Reading a minibinder interface on a PAS domain

A phenylalanine on a strand, beside leucines, an isoleucine and loops with exposed backbone, marks this site on a PAS domain protein from Hyphomicrobiales. Every structure and change in binding described here is computed, and none is measured.

The target sequence: MAFLRGPGMDLKTEGARTLLAYWESQKGNSRLPSTTDLDLVDLAPILSNMVIYEHGESDFTTRFFGTEMVRRLGVDLTGTKTSAFTDQPFGKLIIDHLTQVIDGPTMRALEYHSQTNEGPVLEIEHIMLPWANEKGEAQCVLSHIIRTSGEDATLTLKLEESFISLVNLQTVSL

The starting binder, a helical protein of 80 residues: MSLMEEFRRKLKELAEEFLEELLPNADEEEAEEYREEIRERGKKIFREYAEEIEDKEEVREIFSNFLDALRLALIKRFPR

Here is the predicted structure of the unmutated complex.
Amino acid sequence: MAFLRGPGMDLKTEGARTLLAYWESQKGNSRLPSTTDLDLVDLAPILSNMVIYEHGESDFTTRFFGTEMVRRLGVDLTGTKTSAFTDQPFGKLIIDHLTQVIDGPTMRALEYHSQTNEGPVLEIEHIMLPWANEKGEAQCVLSHIIRTSGEDATLTLKLEESFISLVNLQTVSL
Amino acid sequence: MSLMEEFRRKLKELAEEFLEELLPNADEEEAEEYREEIRERGKKIFREYAEEIEDKEEVREIFSNFLDALRLALIKRFPR
């Protein structure tokens, strides 16, 4: 039996903690959990704030973009490639961290501020966890993204107009 | 049981009906029809409970989670 260690992450939101706990429960003694065994009933309580990415040849495809993410951004990114947004602050941030989640593999938890020219500063917690394909290789990233503070103002973030400031980064090498 | 707990239970039962009874034997077109039926039944439950529960944000989030469980199930079952 391998020694059990906590992930070394200090997470602020229940949704992020739920996803991490699910990741740990599905991994068991393996290096990574597998997407072939995802239990939608267990994930249902947090799905609307989740995004699932699949690593392809040199890019990521958004396989699932949760409904609360759609509401907050005003656009459903399901089916899109992250390379379409690499010239924008959000896209640059995301593809860089997703790449490191896959290449490590690593777990990553970000806290950042996001602001458009027209809106308030949003404080965001964003956890990203690697999942394996059937061959045990990291191929997917399951993430949870939510505001950590402030009012529930419904604002449409325009990706091309966002300014991103990283406030905190926690990583765990796997 | 609180109204919030009852709301969660009713949506969970609907999601389970879709996932365990309707989806396994459906082709893609049938699955979309079943999802639409289940979604409409969920909307009725949402409207019934949303007016009486004070925490409107939590009610909305629970309903969004329900809709997303249906969507992700189809994405997993019928990948492109």

Mutations always belong to the binder, and the residues they contact belong to the target. Each trial modifies the current lead, initially the starting binder.

Trial 1 makes K12F, N65E and D68Y. Lys12 grazes target Val41. Asn65 rests on Ala44 and Pro45 and hydrogen-bonds to the Pro45, Leu47 and Ser48 backbone. Asp68 lies against Leu47, Ser48, Phe64 and Gly66 and hydrogen-bonds to Thr67. Given these mutations, the model would expect greatly diminished binding. No reliable pose emerges, perhaps because two polar networks are disturbed together.

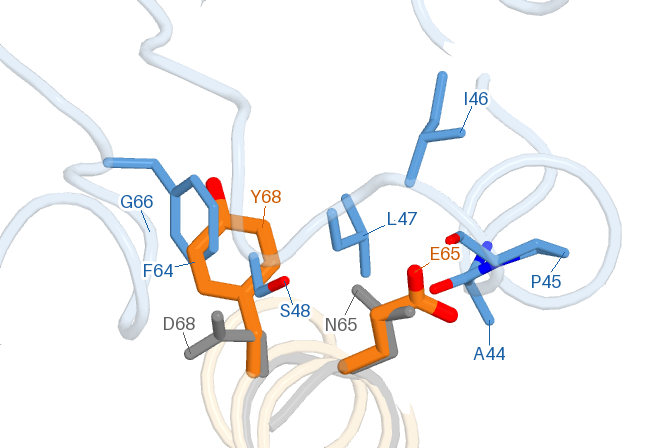
D68Y and N65E overlaid on the earlier pose near target Pro45, Ser48 and Phe64, with old side chains gray, new ones orange and target residues blue. In every panel, a dashed line is a polar contact in that particular model; the text counts only contacts that most of the models share.

Trial 2 makes E57D, N65L and A73V. Glu57 sits near the like-charged target Asp152, Asn65 bonds to the loop backbone, and Ala73 brushes Leu40. Per the model, the set probably lowers affinity. The pose is uncertain, but leucine cannot supply asparagine's side-chain hydrogen bonds.

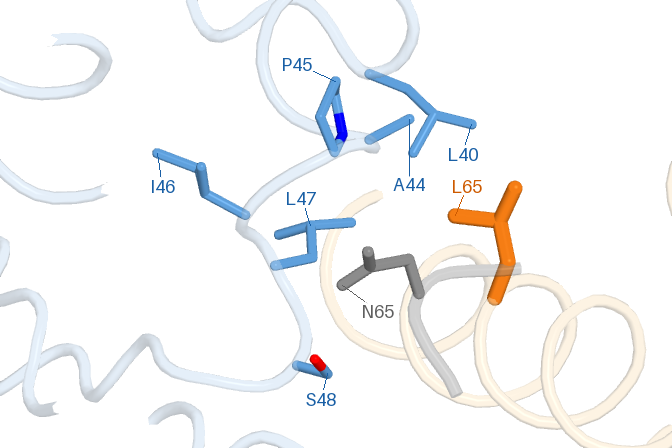
N65L beside target Ala44, Pro45 and Ser48.

Trial 3 makes N65H and D68S, replacing the partners of target Ser48 and Thr67. With these, the modelled binder appears to bind far less tightly. It has no dependable placement. Both replacements are polar, which suggests that reach and geometry matter too.

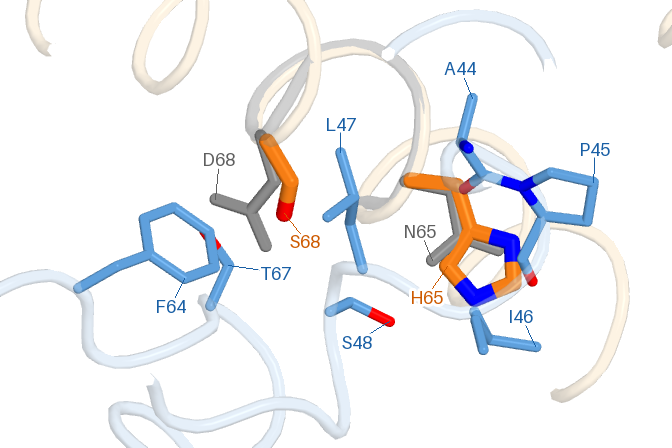
N65H and D68S overlaid on the earlier pose near target Pro45, Ser48 and Thr67.

Trial 4 makes D68E and A69F. Asp68 bonds to target Thr67, while Ala69 lightly touches Leu40, Ala44 and Leu47. Introduced into the current lead, the pair produces a large predicted loss in binding. The pose is unresolved; either larger side chain might crowd the interface.

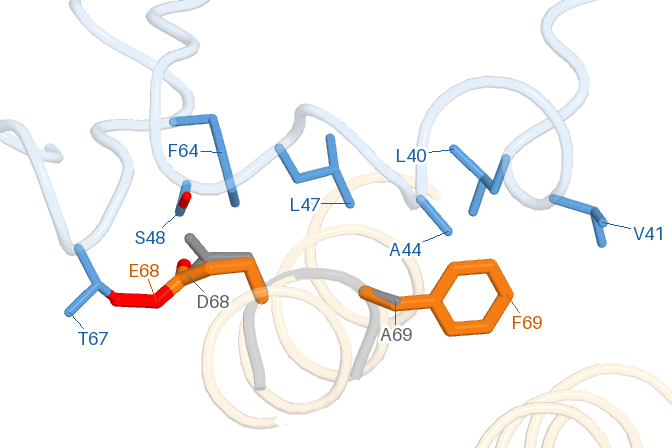
D68E and A69F near target Leu40, Leu47 and Thr67.

Trial 5 makes E57Y, R71Q and K76A. Glu57 neighbours target Asp152, and Lys76 leans on Leu40. Arg71 lies on Phe64, bonds to the Phe65 backbone and forms a salt bridge with Asp76. After these mutations, predicted affinity is much lower. Without a trustworthy pose, the loss of arginine's reach and charge is only a plausible cause.

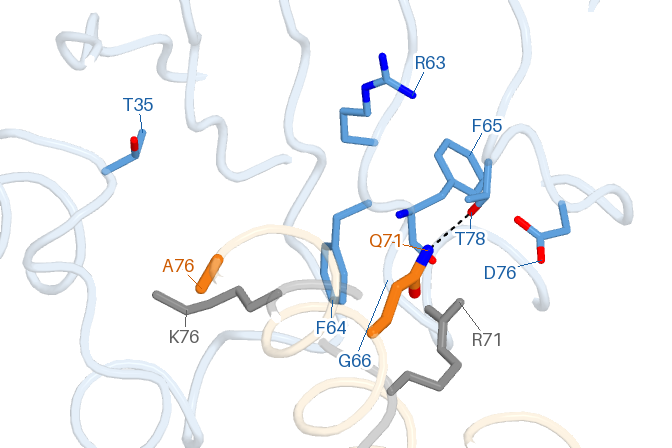
R71Q and K76A near target Thr35, Phe64 and Asp76.

Trial 6 makes L72R and K76I. Leu72 nestles among target Leu40, Leu47, Ile52 and Phe64, and Lys76 also meets Leu40. Given this pair, the model would expect sharply diminished binding. No pose is convincing, but a charge in that oily cluster would likely be costly.

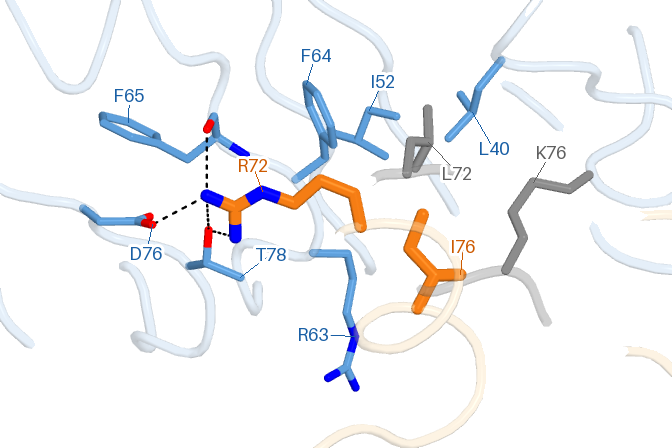
L72R and K76I near target Leu40, Ile52 and Phe64.

Trial 7 makes E16K and E20Y in the first helix, where neither glutamate has a lasting target contact. Per the model, the pair probably boosts affinity greatly. Lys16, Tyr20 and the unchanged Lys12 now lie against target Val41, and Tyr20 hydrogen-bonds to Asp39. Covering the valine and removing negative charge near the aspartate may both help. This becomes the current lead.

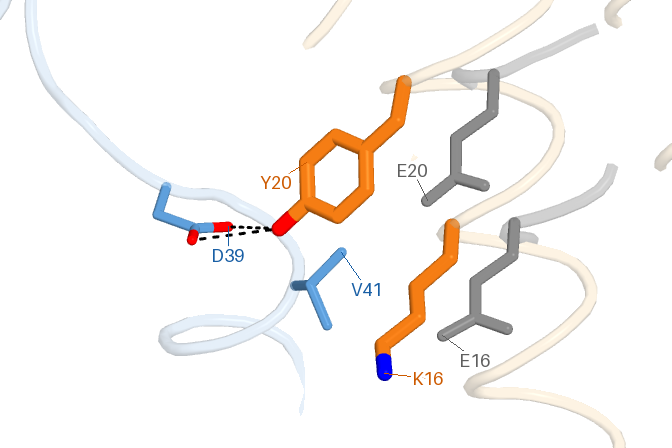
E20Y and E16K beside target Asp39 and Val41.

Trial 8 makes E37A and S64D. Glu37 has no lasting contact, and Ser64 rests on target Thr67. With these, the modelled binder appears to bind more tightly. Ala37 stays clear, Asp64 keeps Thr67 but approaches the like-charged Glu68, and binder Arg60 leaves target Arg71. These contacts do not explain the gain. Both mutations are kept.

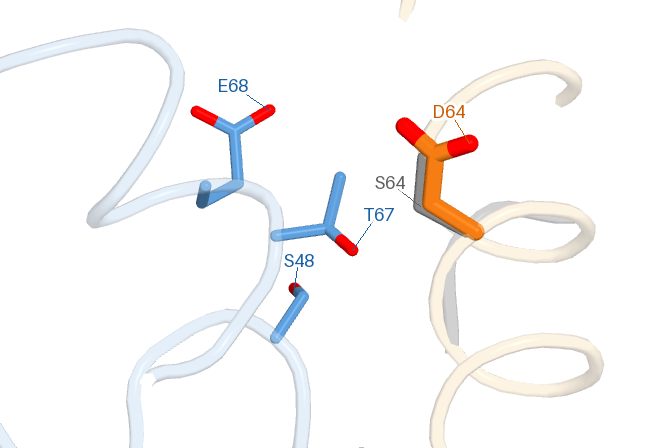
S64D near target Ser48, Thr67 and Glu68.

Trial 9 makes A15Y, L19I and L72I. Ala15 has no regular partner, Leu19 covers target Leu40 and Val41, and Leu72 fills the hydrophobic cluster. Introduced into the current lead, the trio produces a steep predicted loss in binding. The pose is uncertain. Isoleucine branches nearer the backbone and may fit poorly, or tyrosine may be too bulky.

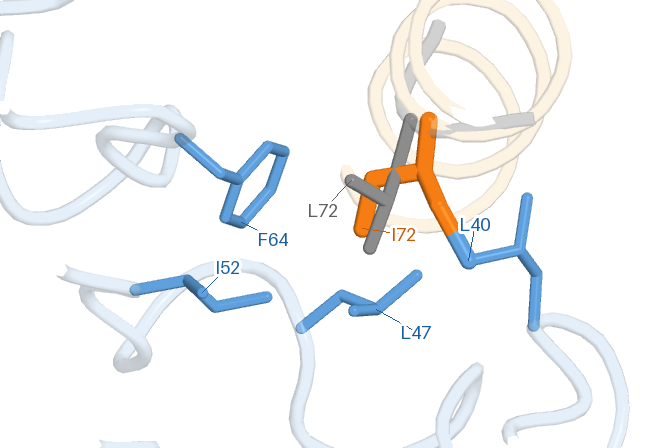
L72I among target Leu40, Leu47, Ile52 and Phe64.

Trial 10 makes K16E and R71K. Lys16 rests on target Val41, and Arg71 engages Phe64, Phe65 and Asp76. After these mutations, predicted affinity is far lower. Lys71 keeps those partners and adds a hydrogen bond to Thr78. However, Glu16 only grazes Val41, Tyr20 loses Asp39 and Val41, and Asn65 loses its bond to the Ser48 backbone. The loosened first helix points toward K16E, although neither mutation is tested alone.

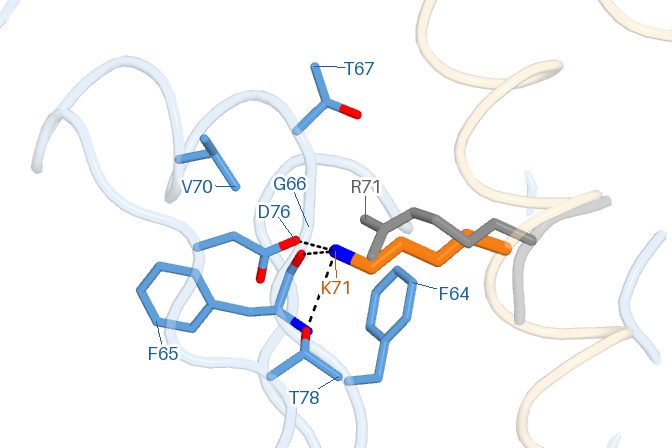
R71K near target Phe64, Phe65, Asp76 and Thr78.

Trial 11 makes L19M and D68Y. Leu19 covers target Leu40 and Val41, and Asp68 bonds to Thr67. Given these mutations, the model would expect severely diminished binding. No credible pose results; an aromatic ring probably cannot replace the compact carboxylate.

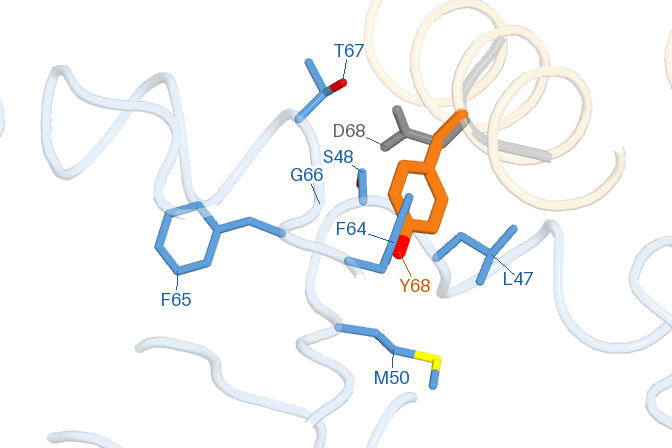
D68Y overlaid on the earlier pose near target Leu47, Phe64 and Thr67.

Trial 12 makes N65D and R80K. Asn65 bonds to target Pro45 and Ser48, while Arg80 skims Arg63. Per the model, the pair probably lowers affinity greatly. Lys80 still skims Arg63. Asp65 keeps its packing and its Ser48 bonds but loses the Pro45 bond. Proline's backbone can only accept a hydrogen bond, and charged aspartate cannot donate one, a likely reason for the loss.

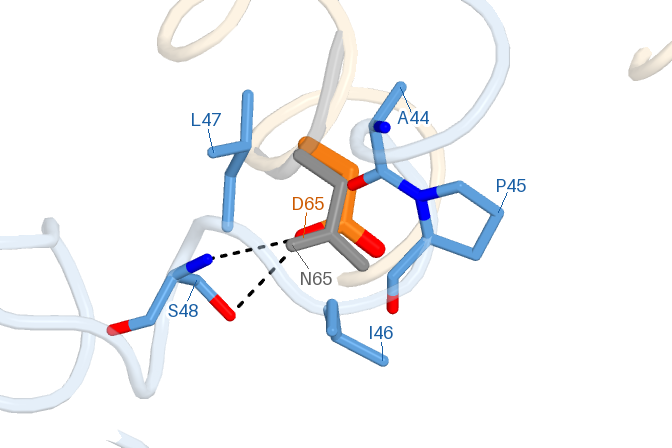
N65D beside target Ala44, Pro45 and Ser48.

Trial 13 makes A15L, R47E and E61R. Ala15 and Arg47 lack regular contacts, and Glu61 hydrogen-bonds to target Asn49. With these, the modelled binder appears to bind more tightly. Leu15 reaches Val41, Glu47 stays clear, and Arg61 gives up Asn49 and just brushes Ser48. Extra hydrophobic cover on the valine may explain the gain. All three enter the current lead.

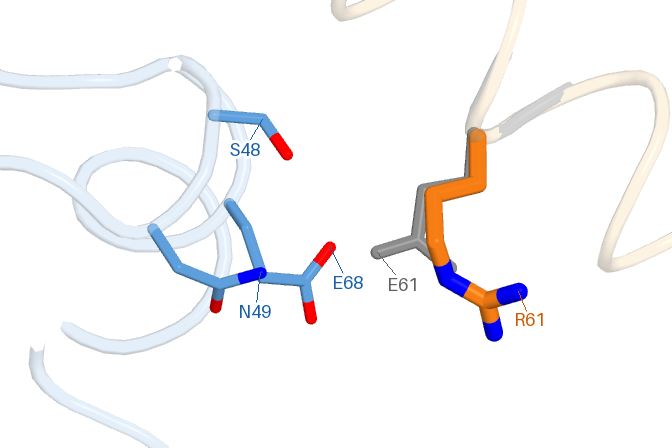
E61R near target Ser48, Asn49 and Glu68.

Trial 14 makes L15M and D68E. Leu15 sits on target Val41, and Asp68 bonds to Thr67. Introduced into the current lead, the pair produces a large predicted loss in binding. The pose is unresolved. As in trial 4, glutamate keeps the charge but may overshoot its partner.

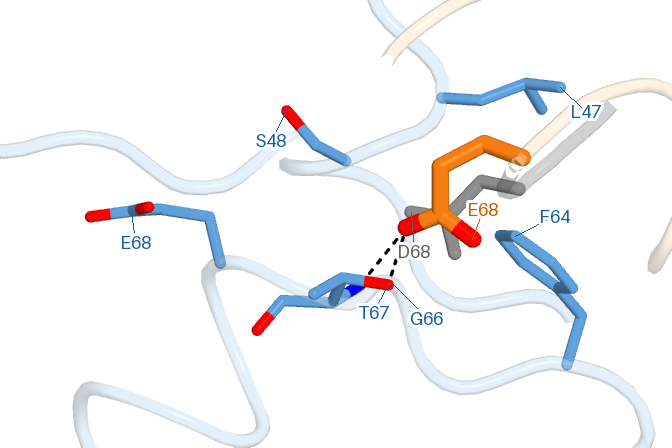
D68E near target Ser48, Phe64 and Thr67.

Trial 15 makes K12M and R71I. Lys12 meets target Val41, and Arg71 lies on Phe64 and bonds to the Phe65 backbone. After these mutations, predicted affinity is much lower. Met12 still meets Val41, but Ile71 holds no lasting contact and Tyr20 loses its Asp39 bond. Isoleucine is probably too short, and its side chain cannot hydrogen-bond.

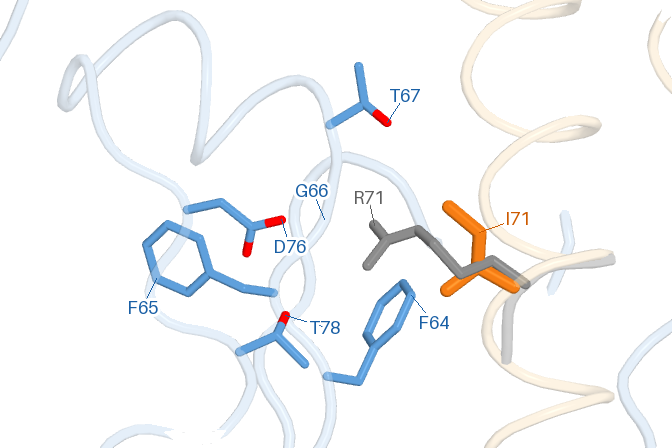
R71I near target Phe64, Phe65 and Asp76.

Trial 16 makes L15A, Y20R and D64S. Leu15 and Tyr20 cover target Val41, Tyr20 bonds to Asp39, and Asp64 rests on Thr67. Given these mutations, the model would expect diminished binding. Arg20 forms a salt bridge with Asp39, but neither it nor Ala15 covers Val41, and Ser64 only grazes Thr67. The salt bridge apparently cannot offset the lost packing.

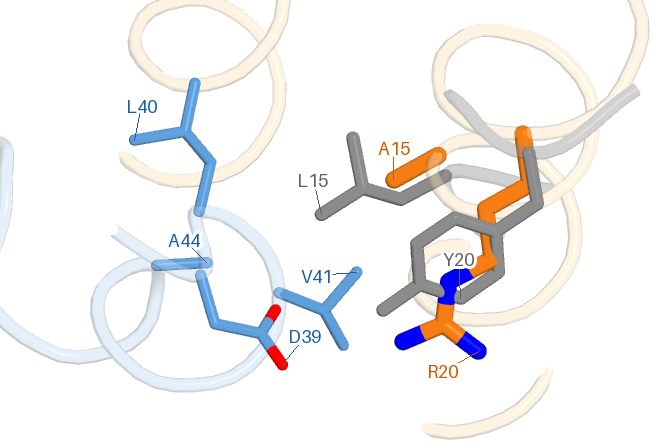
Y20R and L15A near target Asp39 and Val41.

The best design comes from trial 13 and carries A15L, E16K, E20Y, E37A, R47E, E61R and S64D. It has a confidently modelled interface and is predicted to bind far better than the starting binder.

Its sequence: MSLMEEFRRKLKELLKEFLYELLPNADEEEAEEYREAIRERGKKIFEEYAEEIEDKEEVRRIFDNFLDALRLALIKRFPR

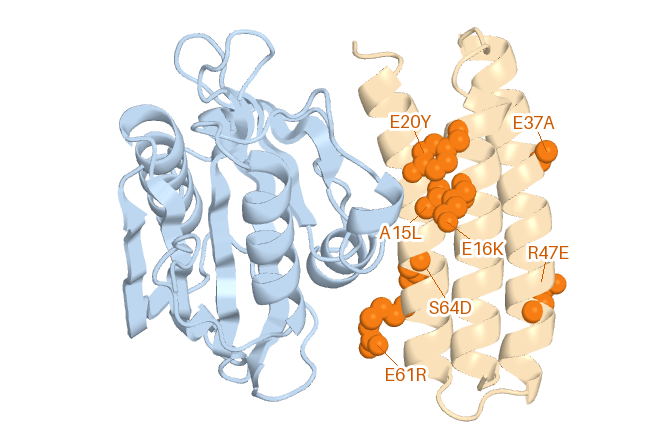
The final complex, with the target pale blue, the binder pale orange and side chains that differ from the start as orange spheres.

The predictions favor keeping four binder residues on the third helix. Asn65 offers an amide to the target's loop backbone, Asp68 a short carboxylate to Thr67, Arg71 a long hydrogen-bond donor across Phe64 to Phe65, and Leu72 a hydrophobic fit among Leu40, Leu47, Ile52 and Phe64. On the first helix, they favor Leu19 against target Leu40 and a cover of Lys12, Leu15, Lys16 and Tyr20 over Val41, with the tyrosine also bonding to Asp39.

They disfavor acids at binder positions 16 and 65, resizing Asp68, shortening Arg71, putting a charge at 72 and uncovering target Val41. Because every trial combines mutations, each single-position preference remains an inference.